Engineer: The target is large ribosomal subunit protein eL22 from Sar: MALFKKKGHGPQKKVNLKFSIDCGKVVEDKVLIMRDFEKYLRERIKVEGKKGNLGTAVNLSSSASAINLHSEIPFSKRYLKYFTKKYLKKVKIAEYLRVVATEKSKYELKYLKIHNDEEEEEA

The starting minibinder is: QSLLEMFEEIQEIIRREIRRLLREIRRIRRRRRRRGRAGKEIVRELFKLLKKVLAINQRIYQIMKEIEEEEQ

A model of the two together, with the target as the first chain:
């Protein structure tokens, strides 16, 4: 008689996700205030259905020029973009900025392309 | 007239000026200027002005936010 084995699966594994939003250009121009943006994200991002409390699994911080998010639980890059765009709309600058994915785990805030001449400024 | 209403009026004026600046920038870029360098310089200067106006808008937003927090 063959023994059957229960399919045992261990505890849920933690993940190690890191995302960032580079705000350097708009912060230097004083169009966006990093402290206010970080506070907004901290208050609006839900973890396990709760707003305003990131717990220990999601760490949000800012430097002088970037938002950094580290997550030990599944976290979507697009979820971060969604709230970034909502913030820009709330502070009434969404019409002048765009949120661009520059790398797999990074976004950058850029001005809309209406002013750029490609030869001199894109270099 | 409340302080919040006053700042909302100022913010609306600023938004209107921002839209006017954007229209002027687009207009200059569409025109065929024989001296393209001069047109590019004007656009750069208008964009610098736009950035300063956006910075003022941010300061007004923060003031309005402080007023709203006091009313809670």
């Amino acid at each position: 008689m063959a023994l059957f084995k229960k399919k045992g699966h261990g505890p849920q594994k933690k993940v190690n996700l890191k995302f960032s939003i580079d705000c350097g250009k708009v912060v230097e121009d004083k169009v966006l205030i990093m402290r206010d943006f970080e506070k907004y994200l901290r208050e609006r991002i839900k973890v396990e259905g709760k707003k305003g409390n990131l717990g220990t699994a999601v760490n949000l911080s800012s430097s002088a020029s970037a938002i950094n998010l580290h997550s030990e639980i599944p976290f979507s890059k697009r979820y971060l973009k969604y709230f970034t765009k909502k913030y820009l709309k709330k502070v009434k600058i969404a019409e002048y900025l765009r949120v661009v994915a520059t790398e797999k785990s990074k976004y950058e805030l850029k001005y809309l392309k209406i002013h750029n001449d490609e030869e001199e400024e894109e270099a | 007239q409340s302080l919040l209403e006053m700042f909302e009026e100022i913010q609306e004026i600023i938004r209107r000026e921002i839209r006017r600046l954007l229209r002027e920038i687009r207009r200059i870029r569409r025109r065929r200027r024989r001296r393209g360098r001069a047109g590019k310089e004007i656009v750069r200067e208008l964009f610098k002005l736009l950035k300063k106006v956006l910075a003022i808008n941010q300061r007004i937003y923060q003031i309005m936010k402080e007023i709203e927090e006091e009313e809670q």

All structures and shifts in binding here come from a computational model that judges predicted interfaces, not from measurement.

What does the first round, Q11N/R26N in binder helix 1, do?

Analyst: It ranks about level with the start, which stays the current lead. Binder Gln11 only grazes target Lys92, and the shorter Asn loses that touch. Position 26 makes no lasting contact either way.

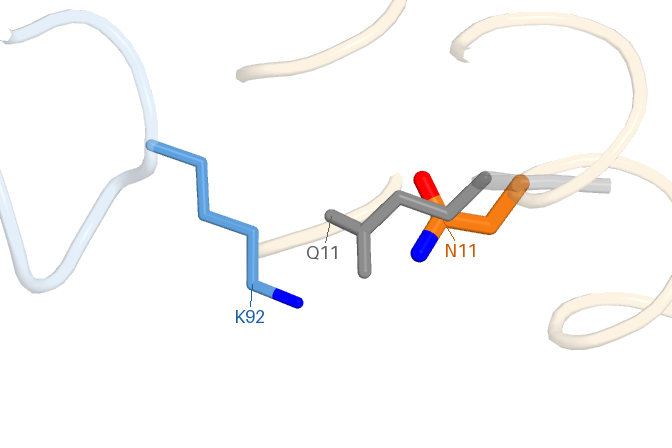
Q11N near target Lys92, with the old side chain gray, the new one orange and target residues blue. Dashes in these pictures mark polar contacts in a single prediction; the text goes by what most predictions agree on, which may be fewer bonds.

Engineer: And R29Q/K40R, one change in each helix?

Analyst: The pair is predicted to be harmless, but no gain, so it isn't kept. Binder Gln29 still rests on target Ile114 but loses arginine's hydrogen bond to that backbone and its salt bridge to Asp117, suggesting neither is essential. Position 40 merely brushes the target's acidic tail, before and after.

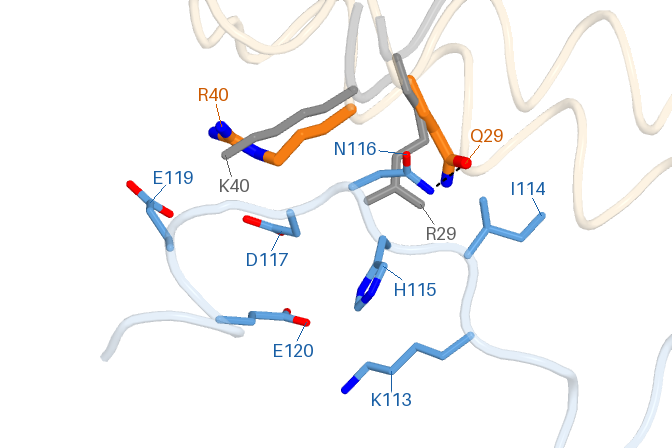
R29Q/K40R beside target Ile114, Asp117, Glu119 and Glu120.

Engineer: What about I18R/L54R/Q58K?

Analyst: It ranks far lower, with no reliable pose. In the current lead, binder Ile18 and Leu54 lie against target Tyr96, while Leu54 and Gln58 meet target Val31. Positive charges probably suit this nonpolar patch poorly, though no single change can be blamed.

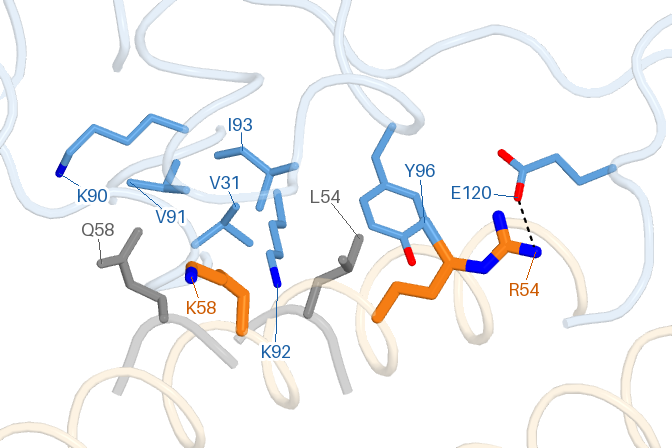
Q58K/L54R among target Val31, Val91, Ile93 and Tyr96.

Engineer: How does R29I/Q58E fare?

Analyst: It is computed to be strongly unfavorable, and the binder's placement becomes uncertain. Binder Arg29, beside target Ile114, has already tolerated one replacement, so suspicion falls on Glu58, which would put a charge against target Val31 and Ile33.

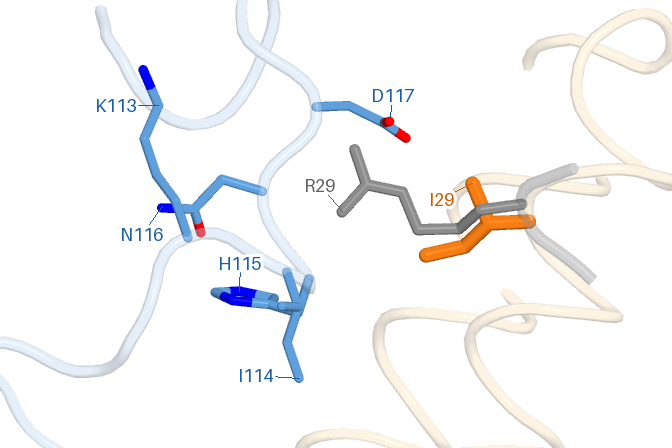
R29I overlaid on the earlier design's pose, near target Ile114 and Asp117.

Engineer: And Q11E/F47W?

Analyst: The ranking hardly moves, so the current lead stands. Binder Glu11 gains a salt bridge to target Lys92, and Trp47 in helix 2 touches target Tyr111 and Ile114 where Phe touches Tyr111 and His115. Salt bridges open to water often add little, which may apply here.

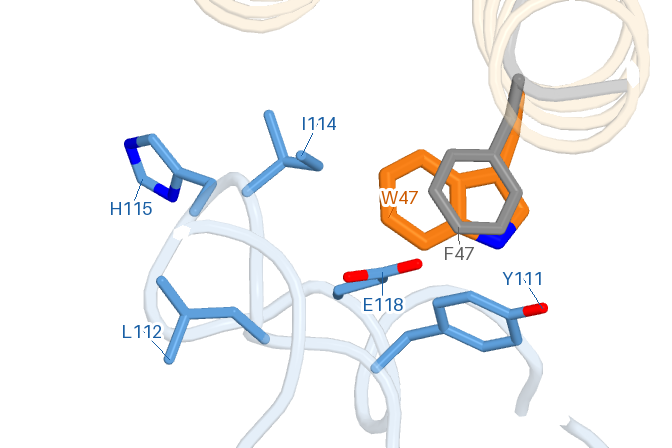
F47W beside target Tyr111, Ile114 and His115.

Engineer: What happens with F47M/L54F, both in helix 2?

Analyst: They are predicted to be very harmful, leaving no dependable pose. Binder Leu54 fits against target Val31 and Tyr96, where a rigid ring may be too bulky. Losing the aromatic contact between binder Phe47 and target Tyr111 could also matter.

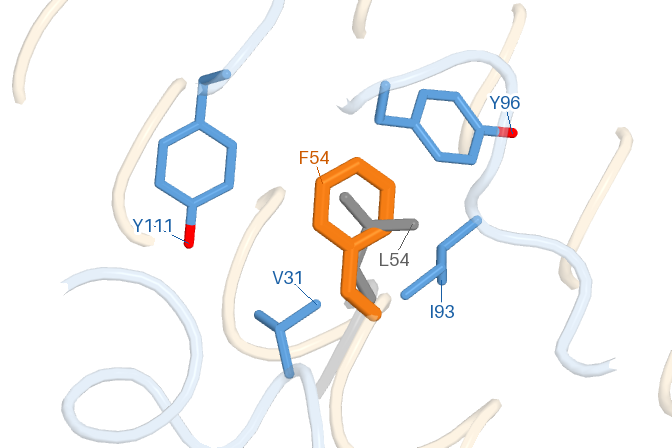
L54F among target Val31, Ile93 and Tyr96.

Engineer: And A38R/Q58M, in the same helix?

Analyst: This ranks higher and becomes the current lead. Binder Met58 gives up glutamine's hydrogen bond to the target's Val31 backbone, but keeps touching Val31 and Ile33 and also reaches Val91. A flexible, nonpolar chain plausibly suits those neighbors better. Position 38 stays off the interface, so Met58 is the likelier cause, though it isn't tested alone.

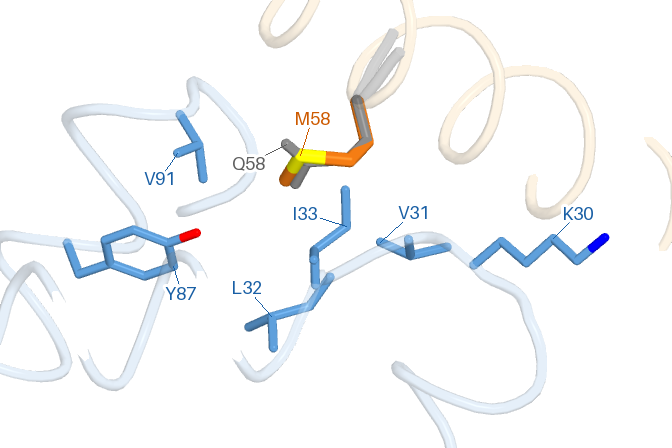
Q58M among target Val31, Ile33 and Val91.

Engineer: From there, what does A55E/M58E do?

Analyst: It ranks far lower and has no trustworthy pose. Binder Ala55 sits against target Lys30, where glutamate might seem welcome, but target Asp29 is adjacent. Binder Glu58 also trades methionine's nonpolar contacts for a charge that is probably costly to bury.

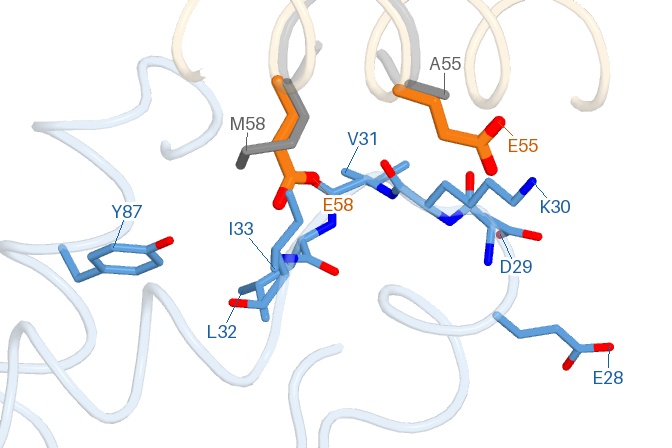
M58E/A55E overlaid on the earlier design's pose, near target Asp29, Lys30, Val31 and Ile33.

Engineer: How about I18V/M58F/K65F?

Analyst: The set is computed to be highly unfavorable, with no settled pose. Binder Val18 may fall short of target Tyr96, Phe58 may crowd methionine's site, and Phe65 cannot keep lysine's salt bridge to target Asp36. Any of these could be responsible.

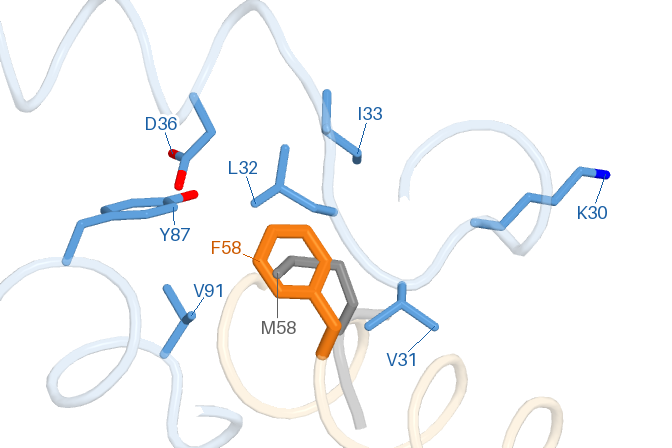
M58F among target Val31, Ile33, Asp36 and Val91.

Engineer: And L22M/L54K/Y61S?

Analyst: It is predicted to be severely harmful, and the new contacts are uncertain. Binder Leu22 normally meets target Tyr96 and Ile114, which methionine might still manage. More suspect are binder Lys54, bringing charge to the nonpolar patch, and Ser61, removing the ring that covers target Lys90 and Val91.

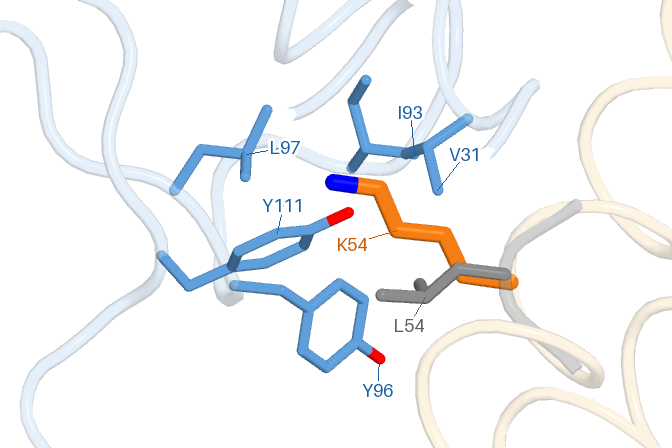
L54K overlaid on the earlier design's pose, near target Val31, Ile93 and Tyr96.

Engineer: What comes of F47Y/Y61R?

Analyst: It ranks lower than the current lead. Binder Tyr47 keeps target Ile114 but loses Tyr111, and binder Arg61 keeps target Val91 but loses Lys90, perhaps through charge repulsion. Binder Asn57 also drops its hydrogen bond to the target's Val91 backbone, and binder Gln11 leaves target Lys92.

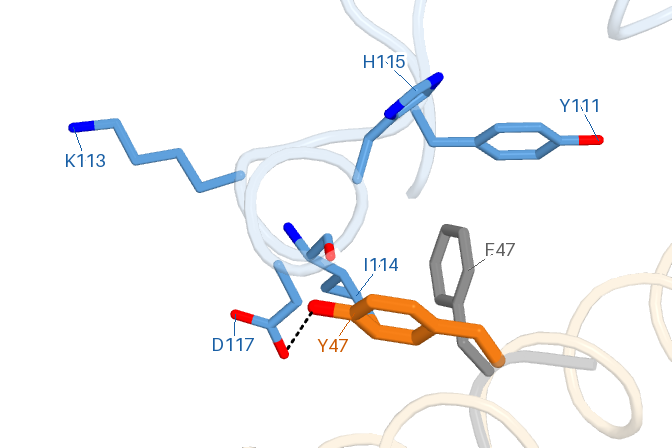
F47Y beside target Tyr111 and Ile114.

Engineer: And A55E/N57R/Y61F?

Analyst: This round ranks far lower, without a credible pose. Binder Asn57 hydrogen-bonds to the target's Val91 backbone, a spacing the much longer arginine probably cannot match. Binder Glu55 adds bulk and charge beside target Lys30, and binder Phe61 lacks tyrosine's hydroxyl, so the cause stays unresolved.

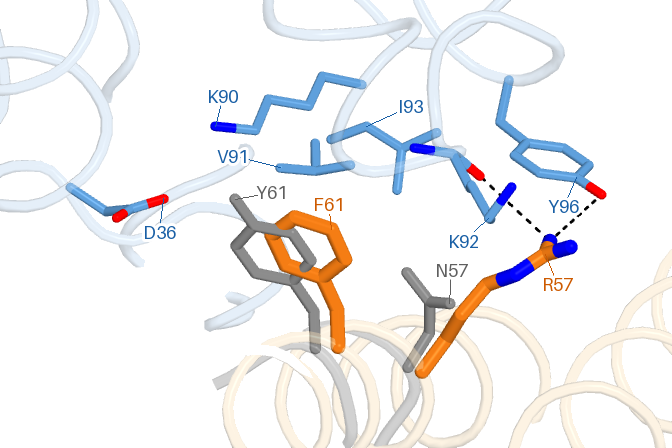
Y61F/N57R beside target Lys90, Val91 and Lys92.

Engineer: What about I18L/I42R?

Analyst: It is computed to be strongly favorable, and both changes enter the current lead. Binder Leu18 in helix 1 contacts target Tyr96, as isoleucine does. In helix 2, binder Leu50 now reaches Tyr96 too, and binder Leu54 reaches target Ile93. Moving the side chain's branch point may let both helices settle more snugly. Position 42 has no lasting target contact, though an indirect contribution remains possible.

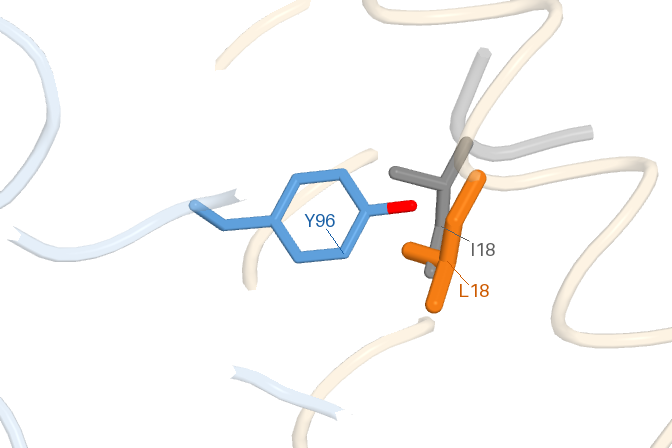
I18L beside target Tyr96.

Engineer: How does R15Q/R29A/Q62L do?

Analyst: It is predicted to be helpful and takes over as the current lead. Binder Gln15 removes a positive charge beside target Lys92 and hydrogen-bonds to its backbone. Binder Leu62 offers target Ile33 a nonpolar partner and, along with binder Met58, now touches target Asp36. These gains apparently outweigh the losses: binder Ala29 lets go of target Ile114, only skimming His115 and Asn116, and binder Arg19 loses its salt bridge to target Glu95. The changes can't be credited separately.

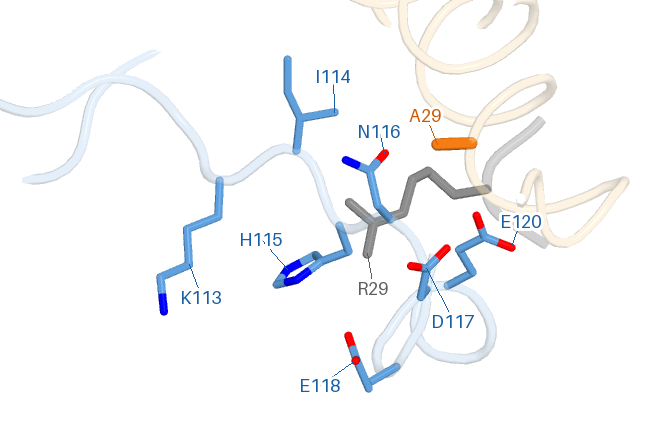
R29A near target Ile114, His115 and Asn116.

Engineer: And Q11F/V43L/I67V?

Analyst: It is computed to be neutral and isn't carried forward. Binder Phe11 leans on target Lys92 much as glutamine does, while positions 43 and 67 in helix 2 stay off the interface. Binder Gln15 loses its backbone hydrogen bond and Glu69 its salt bridge to target Lys39, with no evident net cost.

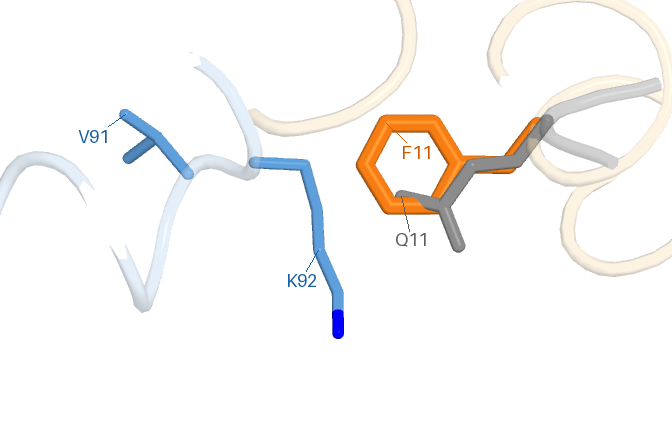
Q11F beside target Val91 and Lys92.

Engineer: What does Q11F/I63M give?

Analyst: It ranks about the same, leaving the current lead in place. Binder Phe11 again meets target Lys92, binder Gln15 again loses its hydrogen bond, and position 63 in helix 2 has no stable contact either way. A ring at 11 seems to offer no net advantage.

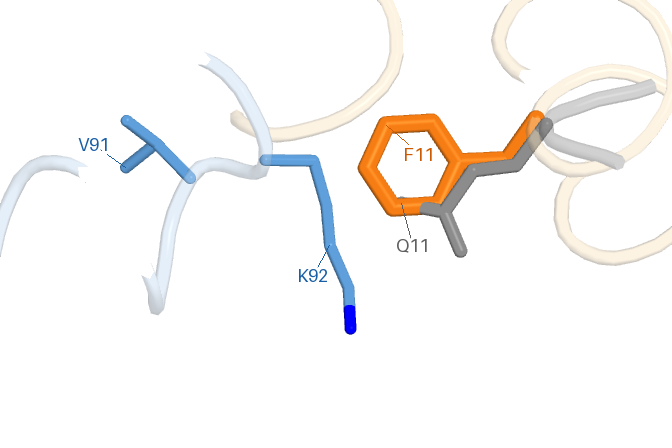
Q11F with target Lys92 and neighboring Val91.

Engineer: Which design is best overall?

Analyst: The one combining A38R/Q58M, I18L/I42R and R15Q/R29A/Q62L, which ranks far higher than the start and has a confidently predicted interface: QSLLEMFEEIQEIIQRELRRLLREIRRIARRRRRRGRRGKERVRELFKLLKKVLAINMRIYLIMKEIEEEEQ

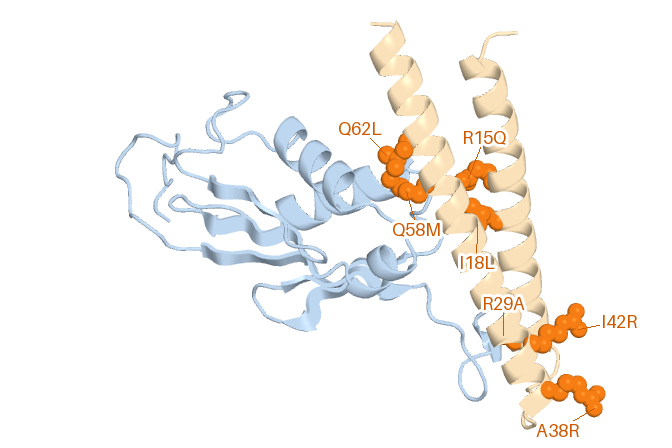
The final complex, with the target pale blue, the binder pale orange and side chains differing from the start as orange spheres.

Engineer: So what does this target want from a binder?

Analyst: The predictions favor a close-fitting nonpolar core. Binder Leu18, Leu22, Leu50 and Leu54 gather around target Tyr96, with Leu54 also reaching target Val31 and Ile93. Flexible binder Met58 spans target Val31, Ile33 and Val91, and binder Leu62 joins it on Ile33.

Around that core, the favored design keeps aromatic rings, with binder Phe47 on target Ile114 and binder Tyr61 on target Lys90 and Val91. Neutral amides, binder Asn57 and Gln15, bond to the target backbone at Val91 and Lys92, though the latter bond seems dispensable. Binder Lys51, Lys65 and Glu69 pair with target Asp29, Asp36 and Lys39, respectively. Binder position 11 is tolerant, and 29 does not need arginine.

The predictions disfavor designs with charges or aromatic rings at binder 54 or 58, arginine at 18 or 57, glutamate at 55, or replacements for Tyr61. Since every round bundles changes, the warnings that recur, especially at 54 and 58, deserve the most weight.